Reviewing a nanobody interface on the LIC11966 family surface protein

The most distinctive residue of this site is a lysine on a helix, a positive charge beside greasy side chains and only three positions after an aspartate. A binder here has to answer both charges while covering the hydrophobic surface around them. The target is a LIC11966 family surface protein from Sphingobacteriaceae, and the sequence used may be a single domain of it.

Target sequence: MNSMTVINGGEKNITEMNSAMQAGDFDKAGKVQQEWSTALDKDIKKVEEIGDFNGDANLQTAILTGLKGYKKIVAEDYPKLIDLRKNKKEDPATEQQLLNNINNALEVMANGVNEASGKFERDHAKK

The binder is a nanobody, a single antibody domain that reaches its target mainly through three loops, CDR1, CDR2 and CDR3. Its residues are numbered sequentially along the chain.

Starting design: EVQLVESGGGLVQAGGSLRLSCVASGIDFDLDFMAWYRQPPGNERDWVATILLDFTLYADSVKGRFTVSRDNAKNTLYLQMNSLEPEDTATYYCWDMKNGIWGQGTLVTVSS

The predicted pose of the binder on its target:
């Protein structure tokens, strides 16, 4: 029986980003965005180079899908959000759409990794 | 070839703490994709915690009490166990998910 899985991850970058923007430190927010994007590129390359996990591509695919989703919001949506807030642009519709995109990608990653790790456990951790 | 050696188990009173270690050696292991399992006496092996890159996942029964971590310089995976309960009594194993390799286990006994 699979119990509910609690995932901890990405919180450091999200917390640092939110703190920087709340403090109005948009230079720091930009640095967090760049460092996070670079870290995601390294992780994506690593998972691509590993290939199947114990002969099973399902876990690899789920991790890659989640990482690429994170990379998209970090590379595209966060810079736009930083720009809106840095320049005090009054565009609440665009801001809400950017926040929705970011939150959706975070949720998709968490759910996808949880489901795939649970399946991987059922398929491979028998002994 | 990967080898995993767990250590740090022992006898502890309920409410106590232990830190387990899993030292990896050989070639082609990756501490970014590791898990802890446990086997209570007379029972099946149960999942405890997993590391997947920067993500850590926990079984509900250990959330808030156990913390998994790693030290890449020492090729070591850790399981910090706090607020131990008699139900945590088990042999604890680390698992290399990438290669499907298990350690030999370390026994933790939590007394009332």
């Amino acid at each position: 029986m699979n119990s509910m899985t609690v995932i901890n991850g990405g919180e450091k970058n999200i917390t640092e980003m939110n703190s920087a923007m709340q403090a109005g430190d948009f230079d720091k927010a930009g640095k967090v965005q760049q460092e996070w994007s670079t870290a995601l590129d390294k992780d994506i390359k690593k998972v691509e180079e590993i290939g199947d996990f114990n002969g099973d591509a399902n876990l690899q695919t789920a991790i890659l899908t989640g990482l690429k989703g994170y990379k998209k919001i970090v590379a595209e949506d966060y810079p736009k959000l930083i720009d809106l807030r840095k320049n005090k642009k009054e565009d609440p519709a665009t801001e809400q759409q950017l926040l929705n995109n970011i939150n959706n990608a975070l949720e998709v990653m968490a759910n996808g990794v949880n489901e795939a790790s649970g399946k991987f456990e059922r398929d491979h951790a028998k002994k | 070839e990967v080898q995993l050696v767990e250590s740090g188990g022992g006898l502890v009173q309920a409410g106590g703490s232990l830190r387990l270690s899993c030292v990896a050696s050989g070639i082609d292991f990756d501490l970014d994709f590791m898990a802890w399992y446990r086997q209570p006496p007379g029972n099946e092996r149960d999942w405890v915690a997993t590391i997947l890159l920067d993500f850590t996942l926990y079984a509900d029964s250990v959330k808030g009490r156990f913390t998994v971590s790693r030290d890449n310089a020492k090729n070591t995976l850790y399981l910090q166990m706090n607020s131990l309960e008699p139900e945590d009594t088990a042999t604890y194993y680390c698992w290399d998910m990438k290669n499907g390799i298990w350690g030999q286990g370390t026994l933790v006994t939590v007394s009332s």

Every structure and every effect on binding described here is computed by a prediction model; none has been measured in a laboratory.

The lysine is the target's K46, and the aspartate is D43. In the starting model, binder residues D30 and D32 in CDR1 form salt bridges with K46, and F33 lies against K46, V47, I50 and F53. In CDR2, L52 meets I63, L53 meets D43 and L67, and F55 sits among I7, G9, Y70 and M109. In CDR3, W95 meets F120 and M97 meets L59. This design is the first template, and each round edits the template of the moment.

Round 1 makes three neighboring CDR2 edits, L52P, L53D and D54N. It is binding to the target that is assessed for this variant, and it is predicted to bind far less strongly than the template, which stays. Before the edits, L52 touches I63, L53 covers D43 and L67, and D54 sits uncomfortably near the like charge of D43. The model finds no reliable placement for the variant, so its new contacts are unknown. One likely factor is that L53D swaps a greasy side chain for a second negative charge near D43, but the three edits can't be separated.

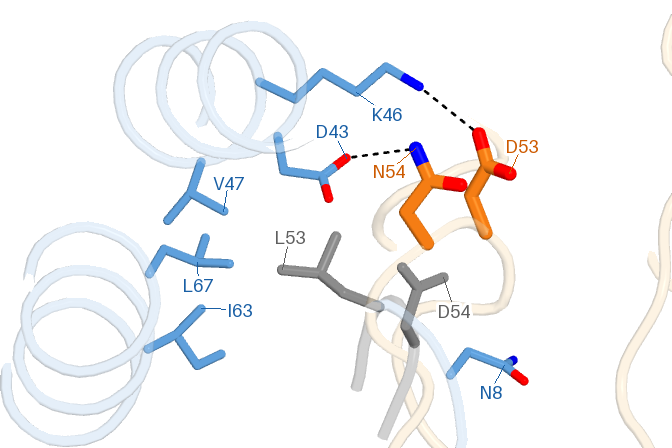
L53D and D54N in close-up, old side chains gray and new ones orange, with target residues including D43, K46 and L67 in blue. Throughout, dashed lines are the polar contacts of just the one model drawn; the description keeps to bonds found in a majority of the models.

Round 2 is a single CDR2 edit, L57N. Now, when it comes to L57N, predicted binding stays about where it was, and the template is kept. L57 rests on the target's T5; N57 still does, and adds a hydrogen bond to it. The whole pose also shifts, which blurs the comparison. Perhaps the polar gain and the loss of greasy surface roughly cancel.

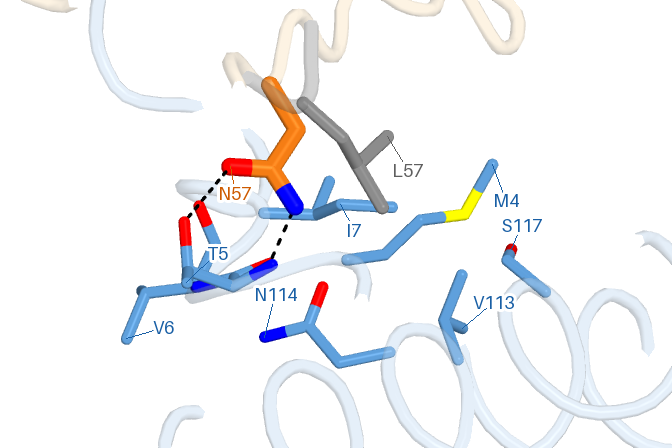
L57N in close-up, with target residues including T5, I7 and V113.

Round 3 is F33I, in CDR1. Against the template, the F33I variant loses on predicted affinity, and the template stays. F33 spreads over K46, V47, I50 and F53, while I33 keeps only F53. The likely reason is size: the smaller side chain covers less of the target.

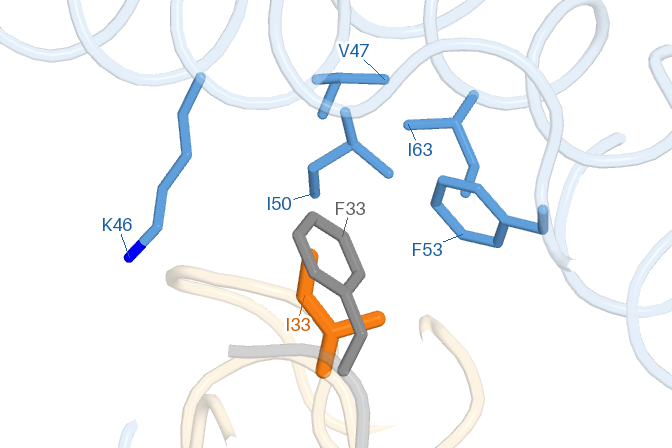
F33I in close-up, with target residues including K46, V47, I50 and F53.

Round 4 combines F33L in CDR1, L53F in CDR2 and G100Q in CDR3. It is binding to the target that is assessed for this variant, and it is predicted to bind more strongly than the template. All three edits are carried forward. L33, like isoleucine before it, touches only F53. F53 of the binder, however, now covers K46 and V47 as well as D43 and L67, and Q100 lies against D56 and F120, where G100 made only slight contact with N54. W95 moves from F120 to L59 and S117, and the D32 salt bridge with K46 is lost. The larger aromatic at 53 may make up for the surface given up at 33, though no single edit can claim the gain.

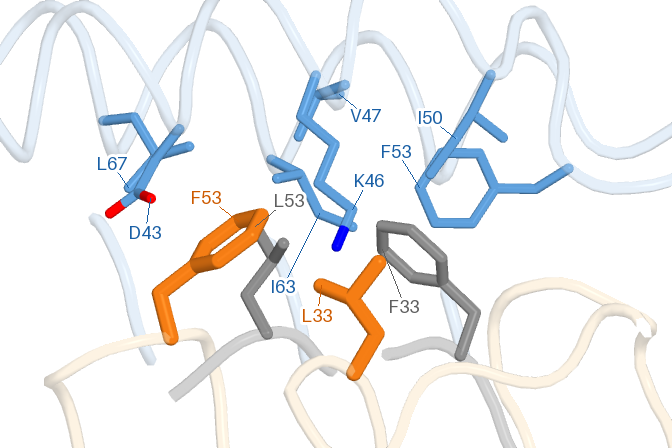
F33L and L53F in close-up, with target residues including D43, K46, V47 and F53.

Round 5 edits the new template with D32Y and L33A in CDR1 and Y58Q in CDR2. Now, when it comes to this trio, predicted binding gets much worse, and the template stays. D32 is only lightly in touch with K46 beforehand, L33 rests on F53, and Y58 grazes V6. The variant's pose is too uncertain to read. L33A probably contributes by shrinking a greasy contact, but the edits are tested only together.

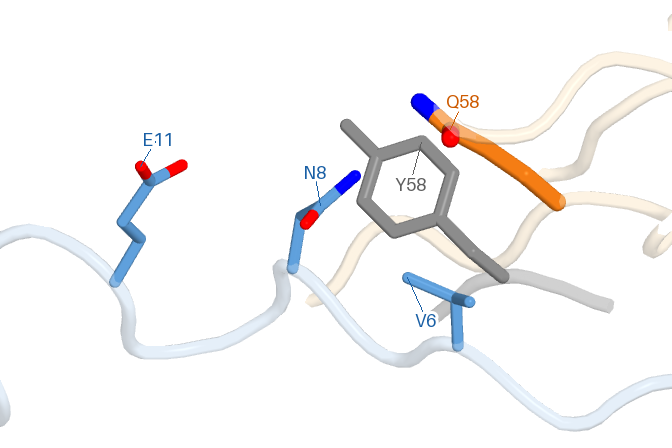
Y58Q in close-up, with target residues V6, N8 and E11.

Round 6 takes L52V, F53H and T56V, all in CDR2. Against the template, this variant loses heavily on predicted affinity and is not carried forward. F53 covers D43, K46, V47 and L67; H53 keeps D43, with a hydrogen bond, and drops the rest. V52 exchanges I63 and M109 for D43 and L67. T56 loses its side-chain hydrogen bond to the backbone of N8, and V56 meets I7 and pairs backbone to backbone with G9. The pose shifts, and R45 in the framework gains a salt bridge with E121 that doesn't rescue the variant. The smaller, more polar histidine is a plausible part of the loss.

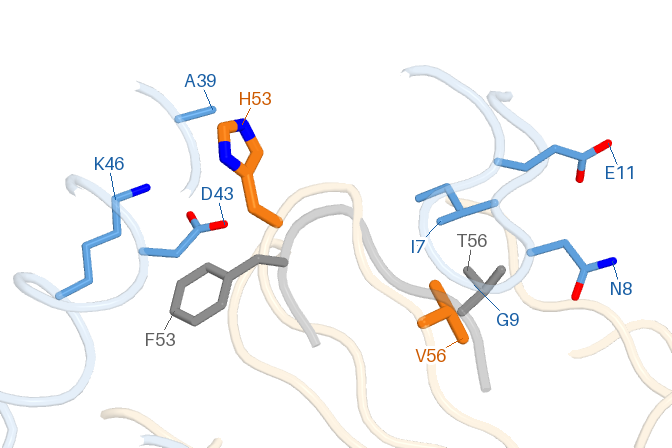
F53H and T56V in close-up, with target residues including D43, K46, N8 and G9.

Round 7 combines L57I and A59R in CDR2 with M97N in CDR3. It is binding to the target that is assessed for this variant, and it is predicted to bind far less strongly than the template, which is retained. In the template, L57 touches I7 and A110, A59 lies just within reach of M4, and M97 rests on F53 and L59. No trustworthy pose emerges for the variant. Placing polar asparagine against F53 and L59 may be one cost, but the individual effects remain unknown.

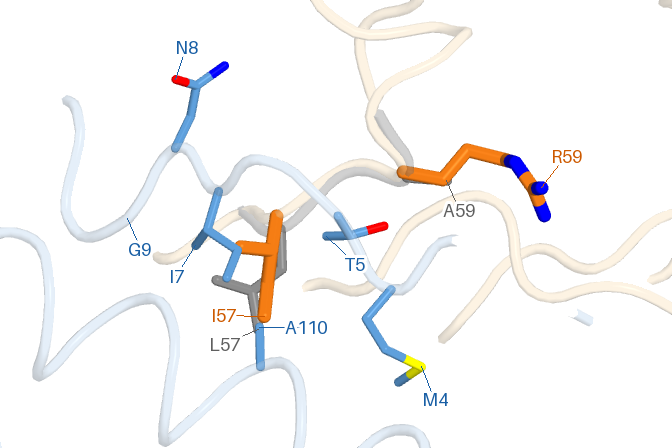
L57I and A59R in close-up, the variant laid onto the earlier design's pose, with target residues including M4, I7 and A110.

Round 8 is Y58F, in CDR2. Now, when it comes to Y58F, predicted binding stays about where it was, so the template doesn't change. Y58 makes only slight contact with V6, and F58 holds no lasting contact with the target. R45 gains a salt bridge with E121. With so little contact at 58 to begin with, removing the hydroxyl probably costs little.

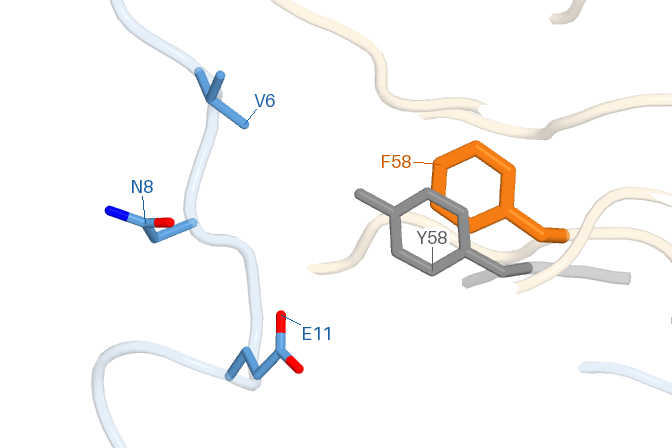
Y58F in close-up, with target residues V6, N8 and E11.

Round 9 brings L33Q in CDR1 together with T56Q and A59L in CDR2. Against the template, this variant loses by a wide margin on predicted affinity, and the template stays. L33 rests on F53, T56 hydrogen-bonds to the backbone of N8, and A59 is close to M4 without much contact. The model can't place the variant with confidence. Polar glutamine is a poorer match than leucine for F53, which may explain part of the drop.

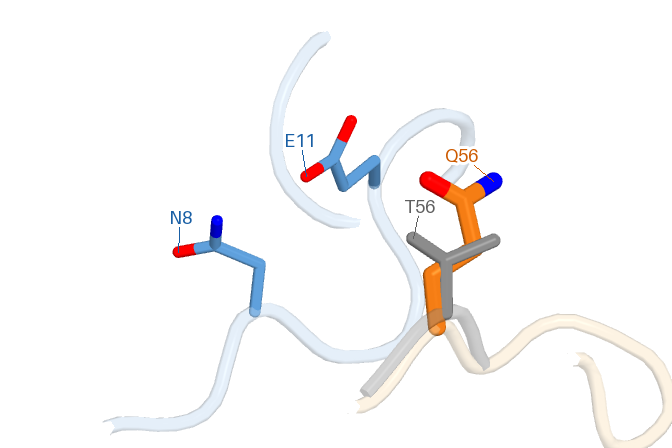
T56Q in close-up, the variant laid onto the earlier design's pose, with target residues N8 and E11.

Round 10 edits three consecutive CDR2 positions, F53L, D54W and F55Y. It is binding to the target that is assessed for this variant, and it is predicted to bind far less strongly than the template, which is kept. F53 covers D43, K46, V47 and L67; D54 pairs with the backbone of G10 and hydrogen-bonds to N13, despite the nearby D43; F55 is surrounded by G10, L40, L67, Y70, L106 and M109. The variant's pose can't be relied on. D54W trades a small charged residue for a bulky one, a likely strain, but the round can't assign blame.

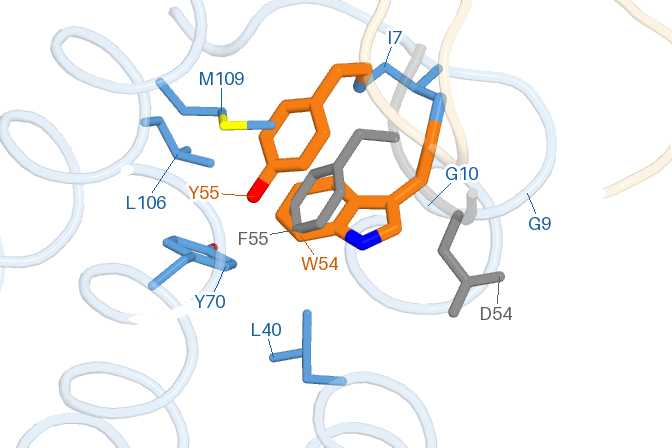
D54W and F55Y in close-up, with target residues including L40, Y70, L106 and M109.

Round 11 tests F55Y alone. Now, when it comes to F55Y, predicted binding gets much worse, and the template stays. Where F55 reaches G10, L40, L67, Y70, L106 and M109, Y55 touches only G9 and M109. D32 regains its salt bridge with K46, yet that doesn't offset the loss. The added hydroxyl probably sits badly in such a greasy pocket.

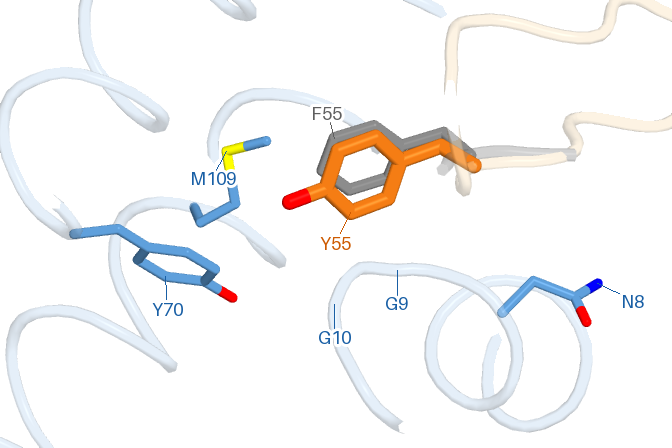
F55Y in close-up, the old binder laid onto the new pose, with target residues including G9, G10, Y70 and M109.

Round 12 is L52R, in CDR2. Against the template, the L52R variant loses heavily on predicted affinity and is set aside. L52 lies against I63 and M109. The arginine's own contacts are unknown, since the pose is unreliable. A positive charge is a poor replacement for leucine beside those two greasy residues, which is the probable cause.

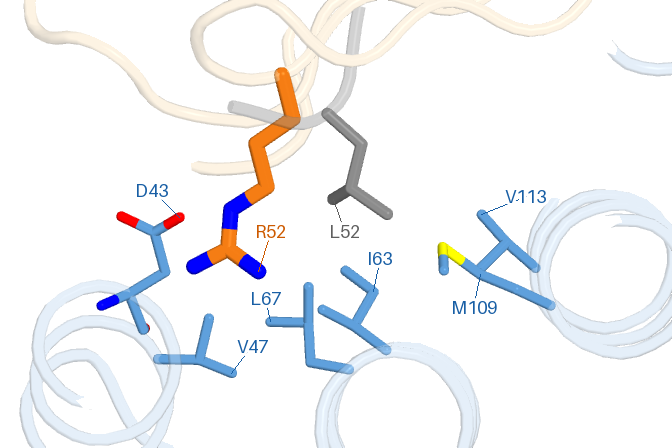
L52R in close-up, the variant laid onto the earlier design's pose, with target residues including I63, L67 and M109.

Round 13 is Q100V, in CDR3. It is binding to the target that is assessed for the Q100V variant, and it is predicted to bind less strongly than the template, which remains in place. Q100 touches D56 and F120; V100 keeps F120, loses D56 and picks up N54. The backbone hydrogen bond from N99 to N54 disappears, while D32 regains K46 and W95 regains F120. Valine's lack of a polar group to offer D56 may outweigh those gains.

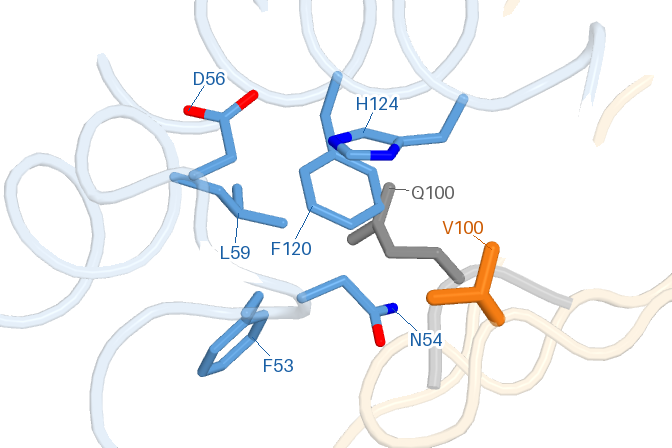
Q100V in close-up, with target residues including N54, D56 and F120.

Round 14 is L33K, in CDR1. Now, when it comes to L33K, predicted binding gets much worse, and the template is unchanged. L33 rests on F53, and the model gives no dependable position for the lysine. Putting a charge where a greasy side chain met an aromatic ring is the likely problem.

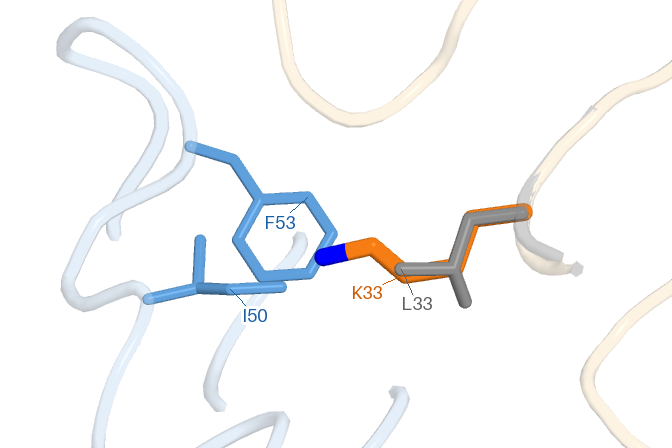
L33K in close-up, the variant laid onto the earlier design's pose, with target residues I50 and F53.

Round 15 joins L33I in CDR1 with L52W and L57V in CDR2. Against the template, this variant falls far behind on predicted affinity, and nothing is carried forward. L33 touches F53, L52 touches I63 and M109, and L57 touches I7 and A110. All three replacements are hydrophobic, so lost greasiness is not an obvious answer. With no reliable pose, the contacts don't explain the result.

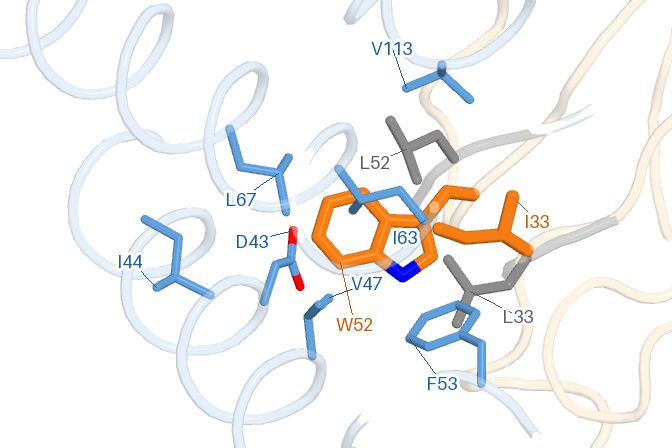
L33I and L52W in close-up, the variant laid onto the earlier design's pose, with target residues including F53, I63 and L67.

Round 16 is W95Y, in CDR3. It is binding to the target that is assessed for the W95Y variant, and it is predicted to bind about as strongly as the template, which stays. W95 lies against L59 and S117, whereas Y95 has no lasting contact with the target. R45 gains a salt bridge with E121, which may offset the loss, though the contacts don't settle the matter.

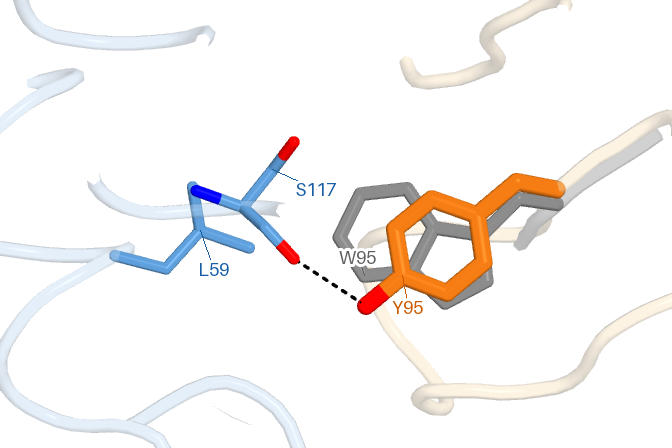
W95Y in close-up, with target residues L59 and S117.

Round 17 is L57F, in CDR2. Now, when it comes to L57F, predicted binding gets better, and the edit is carried forward. L57 touches I7 and A110; F57 keeps A110 and exchanges I7 for M109. R45 also gains a salt bridge with E121. The larger aromatic side chain probably suits the greasy surface at M109 and A110.

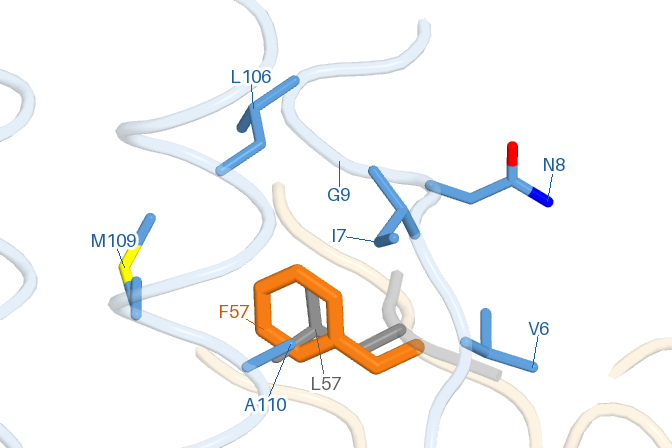
L57F in close-up, with target residues including I7, M109 and A110.

The overall best is therefore the round 17 design, which carries F33L, L53F, L57F and G100Q. It is predicted to bind far more strongly than the starting design.

Final design: EVQLVESGGGLVQAGGSLRLSCVASGIDFDLDLMAWYRQPPGNERDWVATILFDFTFYADSVKGRFTVSRDNAKNTLYLQMNSLEPEDTATYYCWDMKNQIWGQGTLVTVSS

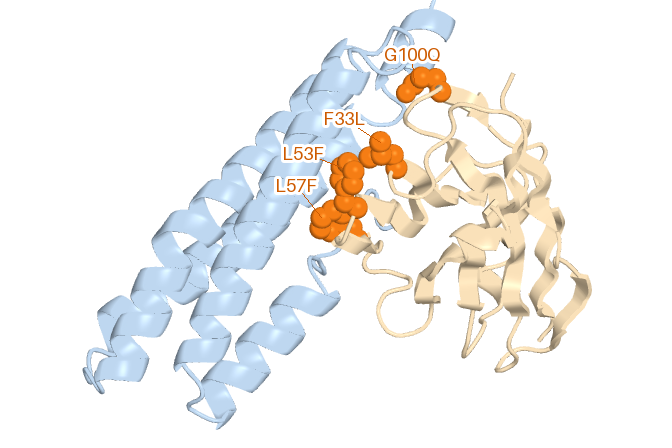
The whole final complex, target pale blue and binder pale orange, with the side chains that differ from the start as orange spheres.

What this target wants from a binder, as far as the predictions favor anything, is a greasy CDR2 with well-placed polar contacts around it. F55 is the clearest anchor: it fills the pocket formed by L40, L67, Y70, L106 and M109, and even tyrosine is predicted to cost a great deal. Position 52 favors leucine against I63 and M109. Arginine alone does badly there, while proline, valine and tryptophan fail only in company, so their own effects are open. At 57, phenylalanine is favored over leucine, and asparagine was neutral in the original template.

Position 53 appears to suit phenylalanine, which covers V47 and L67 along with D43 and K46, although its gain came with two other edits. Position 33 needs a hydrophobic side chain: lysine is strongly disfavored, and leucine serves in the best design, but its separate value over the original phenylalanine is untested. At 100, glutamine near D56 is favored over valine. Positions 58 and 95 tolerate Y58F and W95Y with little predicted change.

For the charges, D30 offers K46 a salt bridge and R45 offers one to E121. The R45 contact also appears in variants that don't improve, so it is no guarantee. D54 stays close to D43, but its replacements were tested only in groups, so whether a better residue exists there remains unknown. The main things to avoid are charge at 33 or 52 and any added polarity at 55. Since the combined edits often leave causes tangled, single edits at 53, 54 and 56 would teach the most next.